# Side-chain requirements of a minibinder for an Exiguobacterium HPt domain

The target was an HPt domain-containing protein from Exiguobacterium, and the sequence used may represent one domain of it.

Target sequence: MPFFNEKKLAELRLIAGGDDVFLQKIGETYIAQFDRKFPELKEAVEAKDAEQTEKLAHLLKGASYSVAADDLADDFELLEKEAETGSVENAAGVLTRIEDCMTGFRKTWLNVFLEKKQ

Its binding site lay across several helices, which a 73-residue minibinder engaged mainly through its first two helices.

Starting binder sequence: MSRAELEALERALERRLRTLRRIKRAVHEILANTDPGSPEYAELKREAEQLLRRIERQIRRAKRALRRVRRAM

The predicted pose of the binder on its target:
Amino acid sequence: MPFFNEKKLAELRLIAGGDDVFLQKIGETYIAQFDRKFPELKEAVEAKDAEQTEKLAHLLKGASYSVAADDLADDFELLEKEAETGSVENAAGVLTRIEDCMTGFRKTWLNVFLEKKQ
Amino acid sequence: MSRAELEALERALERRLRTLRRIKRAVHEILANTDPGSPEYAELKREAEQLLRRIERQIRRAKRALRRVRRAM
């Protein structure tokens, strides 16, 4: 399934004892971090700033793993690894894929938790 | 309770403890991967601490239940 590890998400929900408050909070926190940092990452890539690209990609990779968004985390890792070499040559295509994946994450997150809130 | 039932319950409690400990670690990792200077950190930490307190209580309850099962075997 599409944009994150459904088994990890289901396990987190089960262990929280059916209380979705923490899961909602981690999803909200991730989206807020993404919305704040991803534009900075795009600007760093546009400026060919490999050091800043590596730093922001590393941060967003860790945040993505924390919410079981493994596909996003893998894409941030690709950016991080290329930037570590001093290059952002292939970054634009990866950034586009990340934007597409994040659209799916927001939609999935809304569907999972909006239905539970009611 | 039969020996077979006690052994099944023991395995179930061991699985529950393994799962609870995994989730405890995952909650700590979520905090470690969140920028402590970000505006959302303080509330996330508060929610994580509340969840960790519940997890620790459930761990203690499962450990006590496991000791009782093992004593009955």

The site had a hydrophobic centre, formed by target residues L12, L14, I15, A16, V21, F22 and I26. Around it lay the target's charged K8, E11, K25 and R36, its neutral T29, A32 and Q33, and a patch of small residues, G62, A63 and S66.

All structures and changes in binding described here were computed predictions, not measurements. Each mutant carried one swap in the binder and was compared with the parent, meaning the best design at that point.

## The loop and the start of helix 2

The first swap, S38R, altered a loop serine that only grazed target R36. Against the target, this mutant was predicted to perform far worse than the parent. It could not be placed reliably, so its contacts offered no explanation, although a long, positive side chain beside target R36 may have caused both repulsion and crowding.

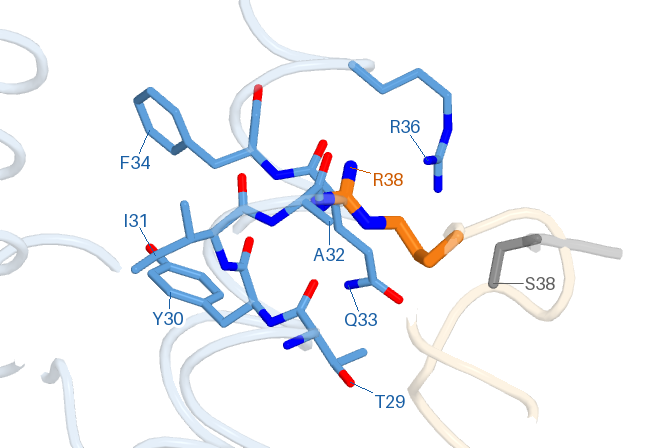
S38R laid onto the parent's pose near target Q33 and R36, with the old side chain in gray, the new one in orange and target residues in blue. In every panel, a dashed line is a polar contact in that particular model; the text goes by what most predictions agree on, which may be fewer bonds.

E40A shortened a helix 2 glutamate that rested against target T29 and formed a salt bridge with target R36. With this swap introduced, predicted affinity fell. No dependable pose emerged, but alanine has neither the charge nor the reach to pair with arginine, making loss of the salt bridge a likely cause.

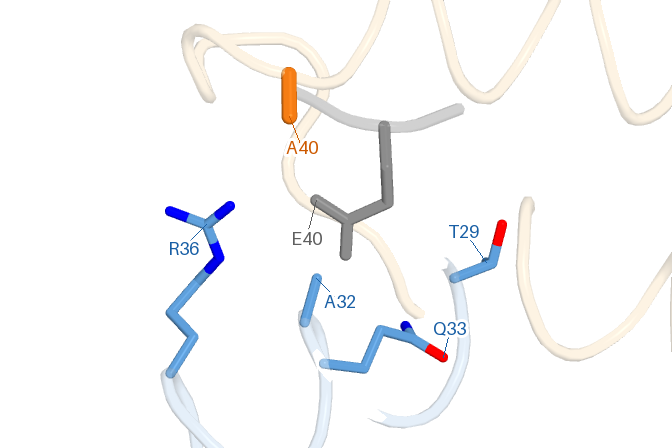
E40A beside target T29, A32, Q33 and R36.

## The margins of the two helices

L51I exchanged a helix 2 leucine, in contact with target A16 and F22, for its β-branched isomer. Were the binder to take on this swap, the expected result would be essentially no change in binding. I51 still met target F22 but touched I15 in place of A16. Among other adjustments, binder E29 gained a salt bridge to target K8, while binder I30 lost contact with target F22. These gains and losses apparently balanced, and leucine was retained.

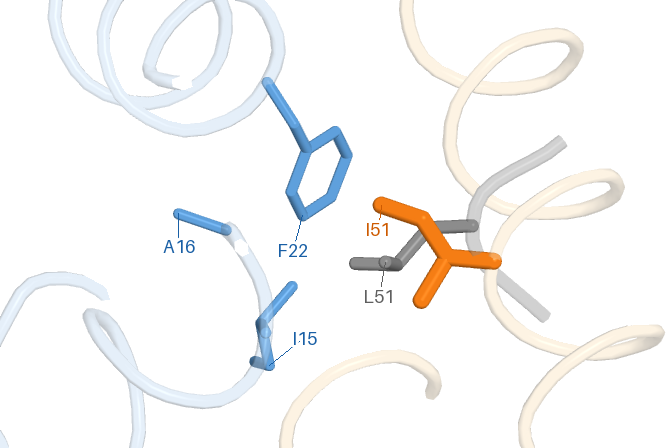
L51I with target I15, A16 and F22.

On helix 1, E29T replaced a glutamate that made only glancing contact with target S66. The mutant was predicted to perform on par with the parent and was not carried forward. Threonine was just as marginal a partner for that serine, suggesting that the position contributed little with either side chain.

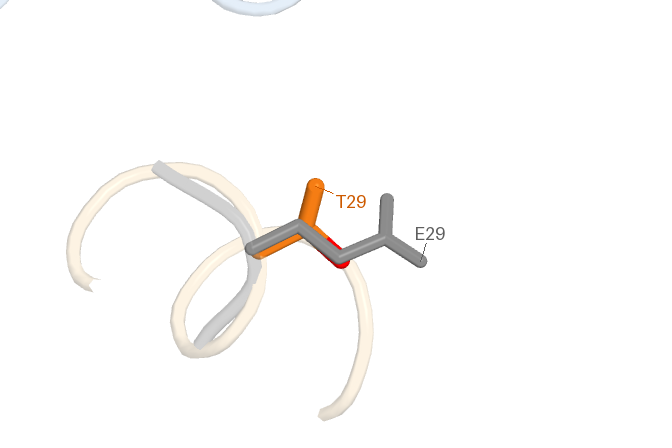
E29T, with no target residue near enough to be drawn.

## The middle of helix 2

E43Y put an aromatic ring in place of a glutamate that lay along target K25 and formed a salt bridge with it. With tyrosine introduced, computed affinity fell. The mutant's placement was uncertain, but removing the negative charge opposite that lysine was a plausible cause.

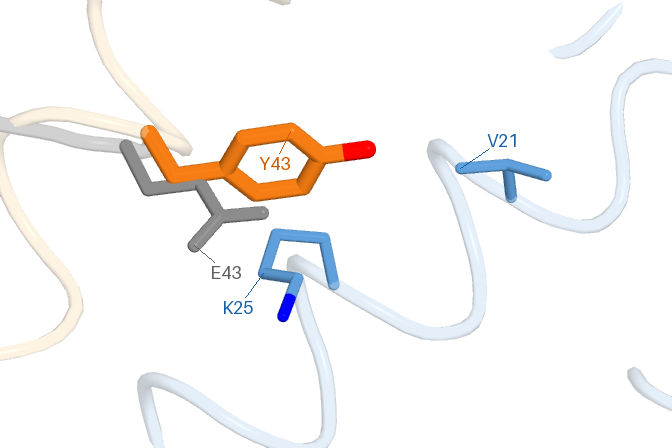
E43Y near target V21 and K25.

L44Y enlarged a leucine seated among target F22, K25, I26 and T29. The predicted result of taking on this swap was a loss of binding. No reliable complex was obtained, though the leucine's enclosed setting suggested too little room for a rigid ring with a polar hydroxyl.

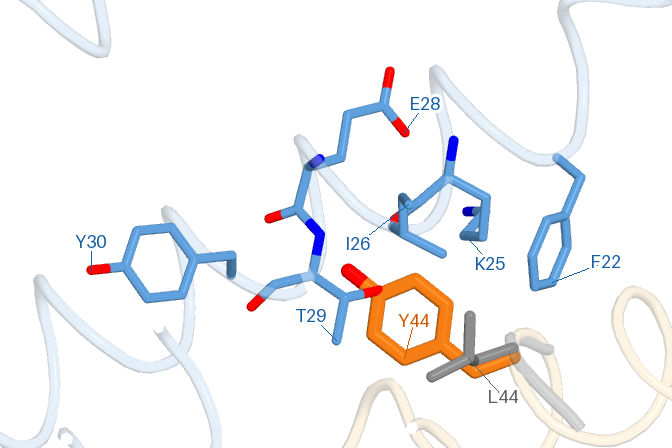
L44Y laid onto the parent's pose, among target F22, K25, I26 and T29.

E47L substituted leucine for a glutamate that lay against target F22. Against the target, this mutant was predicted to perform better than the parent. L47 contacted target V21 and K25 as well as F22, and binder E40 gained contact with target A32. Leucine probably suited this surface because it could cover the valine, the phenyl ring and the lysine's hydrocarbon stem without drawing a charge out of water. The E47L mutant became the parent.

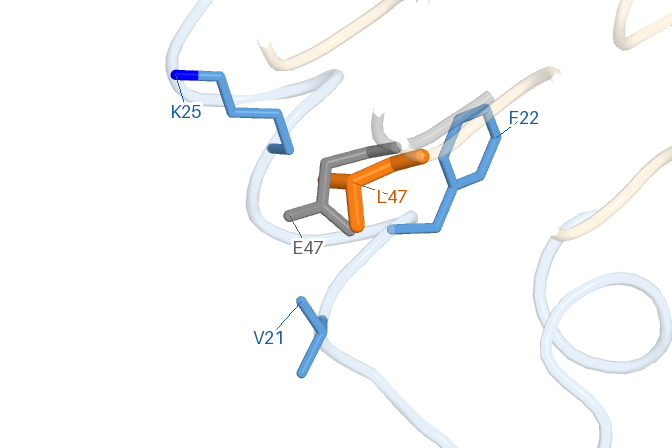
E47L facing target V21, F22 and K25.

E43K reversed the charge of a glutamate that, in the new parent, still leaned on target K25 but showed no salt bridge. With lysine introduced, modelled affinity fell. K43 kept that contact, but binder D35 lost a backbone hydrogen bond to target Q33, and binder E40 no longer reached target A32. Together with E43Y, this suggested that a negative charge near target K25 was useful even without a direct ion pair.

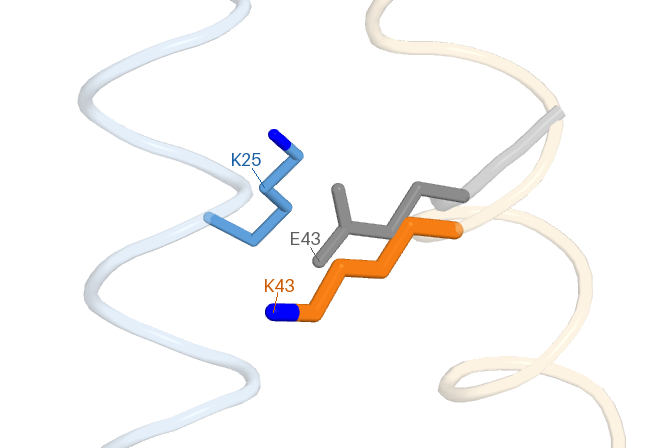
E43K next to target K25.

L47Q placed a polar amide where leucine had met target V21, F22 and K25. Were the binder to adopt it, binding would be expected to weaken. Q47 retained target F22 and K25 but lost V21, and the contact between binder E40 and target A32 also disappeared. Since both glutamate and glutamine ranked below leucine, the position seemed to call for a hydrophobic side chain, with neutrality alone being insufficient.

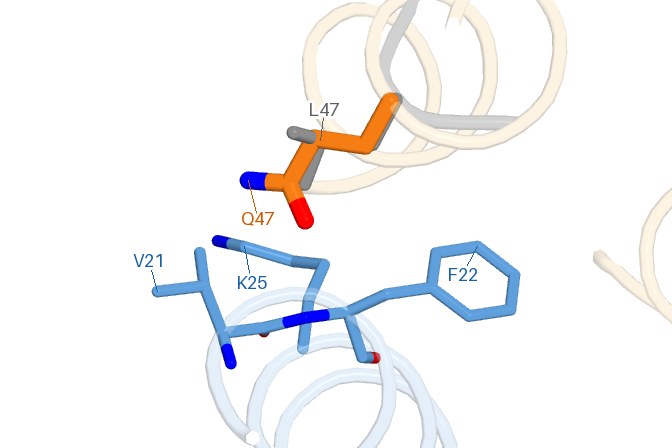
L47Q with target V21, F22 and K25.

## Along helix 1

R11A removed an arginine, early in helix 1, that had no persistent contact with the target. The mutant's predicted performance was on par with the parent's. Alanine likewise found no lasting partner, as would be expected of a position outside the interface, and the arginine was kept.

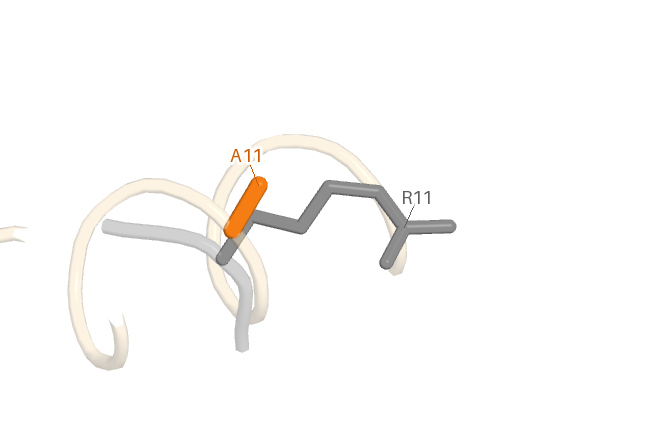
R11A, with no target residue close enough to appear.

A26M lengthened an alanine that just brushed target L12. With methionine introduced, the predicted affinity of the binder rose. M26 settled against target K8 and L12, and its flexible, largely nonpolar chain probably filled space that a methyl group had left open. The swap was carried forward, giving the parent A26M+E47L.

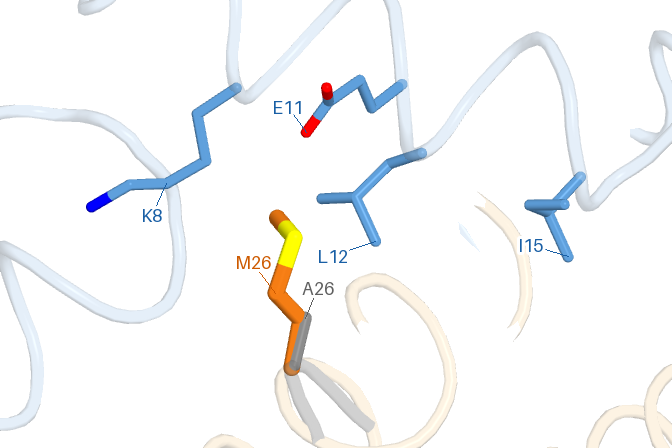
A26M beside target K8, E11, L12 and I15.

## The hydrophobic centre and its charged rim

L44P introduced proline into helix 2, replacing a leucine that in this parent touched target F22, K25 and I26. The expected result of this swap was a large loss of binding. The mutant had no trustworthy pose. Proline lacks the backbone amide hydrogen needed within a helix, so it may have distorted helix 2 as well as removing the leucine's packing. Like tyrosine, it appeared a poor match for a site that accommodated a medium-sized aliphatic residue.

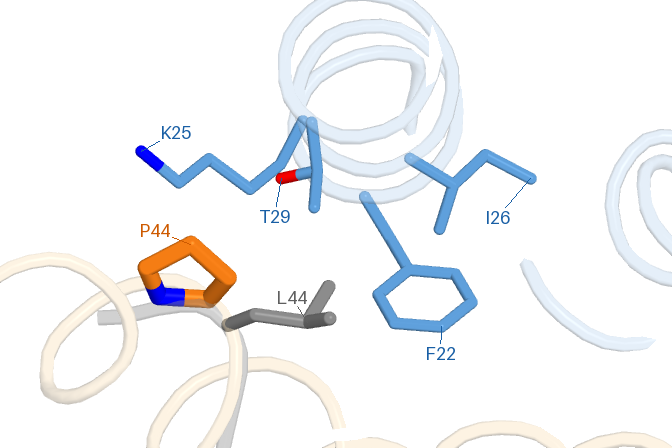
L44P laid onto the parent's pose, with target F22, K25, I26 and T29.

I23F placed an aromatic ring on helix 1, where isoleucine had contacted target E11 and I15. Against the target, the mutant was predicted to outperform the parent. F23 kept both partners and added target L14. Nearby, binder M26 gained target E11 and I15, and binder V27 also met I15, whereas binder L20 and L51 lost that residue and binder L44 lost target I26. The broader side chain probably covered this target helix more fully and helped its neighbours seat against it. The parent became I23F+A26M+E47L.

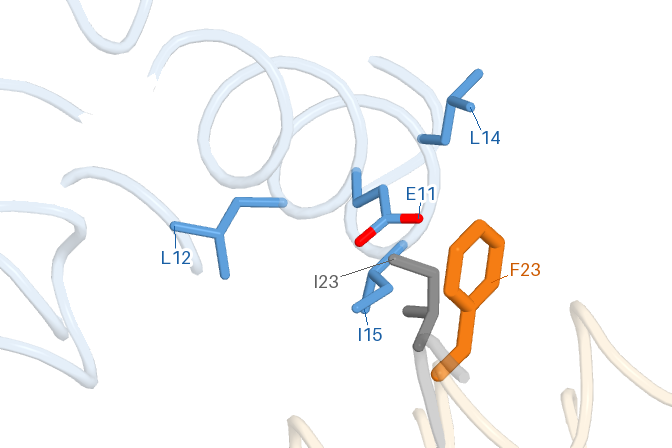
I23F facing target E11, L12, L14 and I15.

E40Y replaced the helix 2 glutamate that rested on target T29 and A32 and paired with target R36. With tyrosine introduced, computed affinity fell sharply. Y40 spread across target K25, E28, T29 and A32, but the salt bridge was gone. Since both a small and a large uncharged residue had fared worse here, the ion pair seemed to matter more than the extent of packing.

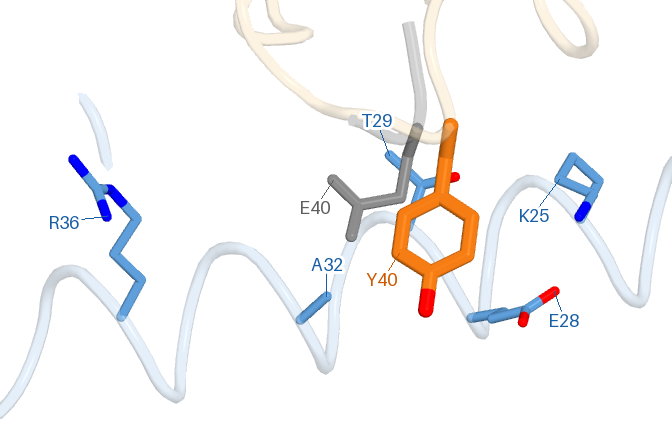
E40Y among target K25, E28, T29, A32 and R36.

## The contact face of helix 1

I30S put a small polar residue in place of an isoleucine that spanned target F22, I26 and S66. Were the binder to take on this swap, the predicted result would be a severe loss of binding. S30 only skimmed target G62, A63 and S66, and the binder shifted on the site. Binder R22 lost its salt bridge to target E11, and binder F23 lost target L14. New contacts, including a salt bridge from binder R54 to target D19, evidently did not compensate. Isoleucine therefore appeared to act as a hydrophobic anchor that held the helix in position.

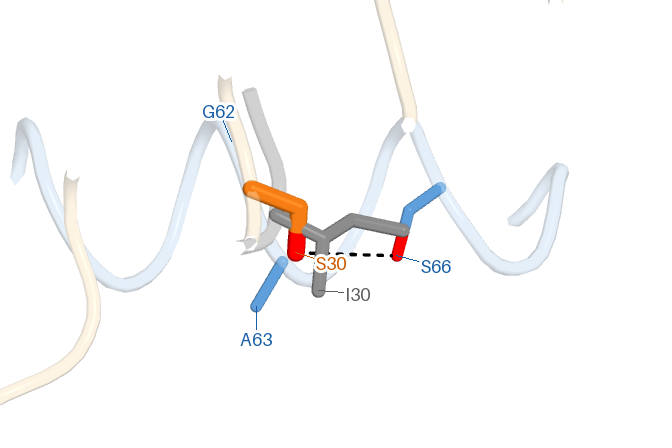
I30S near target G62, A63 and S66, with the parent laid onto the mutant's pose.

M26A restored the starting alanine where methionine now touched target K8, E11, L12 and I15. This mutant was predicted to perform worse than the parent. A26 scarcely reached target I15, and binder V27 lost its contact with that residue, although binder L44 and L51 gained some packing. The result agreed with A26M and supported the inference that this position needed a longer side chain to reach the target.

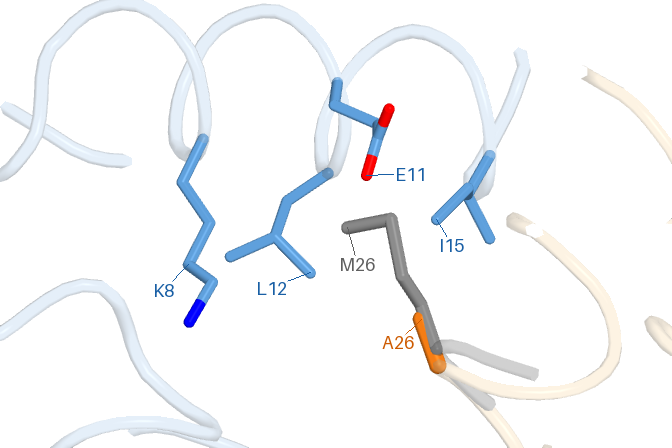
M26A with target K8, E11, L12 and I15.

F23T exchanged the ring lying across target E11, L14 and I15 for a short, polar side chain. With threonine introduced, modelled affinity fell. T23 retained only target I15, while binder M26 lost target E11 and I15, and binder V27 lost target I15. Added packing from helix 2 did not appear to make up the difference. Phenylalanine had now ranked above both isoleucine and threonine, consistent with a preference for a broad nonpolar surface here.

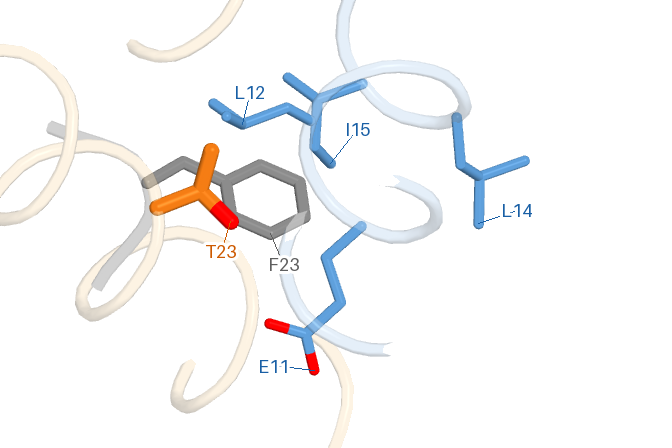
F23T beside target E11, L12, L14 and I15.

## The interface as a whole

The best design of the series was I23F+A26M+E47L, which was predicted to bind far better than the starting design and had a confidently modelled interface.

Final binder sequence: MSRAELEALERALERRLRTLRRFKRMVHEILANTDPGSPEYAELKRLAEQLLRRIERQIRRAKRALRRVRRAM

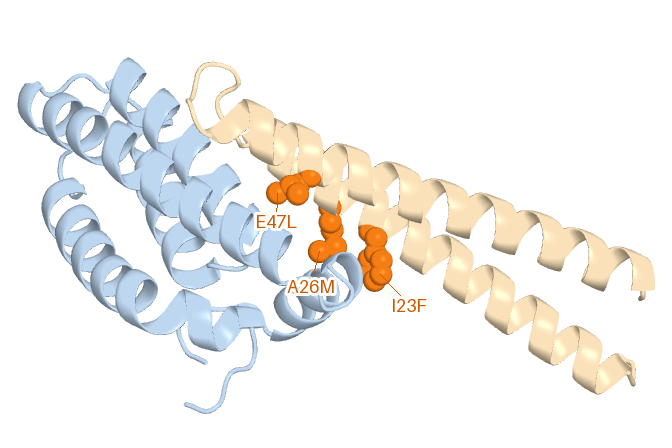
The final complex, with the target in pale blue, the binder in pale orange and the side chains changed by I23F+A26M+E47L as orange spheres.

The predictions favored a binder that covered the target's hydrophobic centre from both helices. On helix 1, this meant an aromatic residue at position 23 over target L14 and I15, a long nonpolar residue at 26 reaching target K8 and L12, and a branched hydrophobe at 30 against target F22 and I26. On helix 2, it meant leucine at 44, beside target K25, and at 47, over target V21 and F22. Position 51 accepted either leucine or isoleucine.

At the rim, the predictions favored glutamate at binder positions 40 and 43, opposite target R36 and K25 respectively. The final model also included a salt bridge from binder R22 to target E11, hydrogen bonds from binder N33 to target Q33, G62 and S66, and a backbone hydrogen bond from binder D35 to target Q33, although none of these positions was varied. Binder positions 11 and 29 were indifferent to the swaps tried.

The binder changes to avoid, according to the predictions, were small or polar residues at 23, 26, 30 and 47, removal of the negative charge at 40 or 43, arginine at 38, and tyrosine or proline at 44. Added bulk was favored where it met nonpolar target surface within reach, but not where it displaced a complementary charge.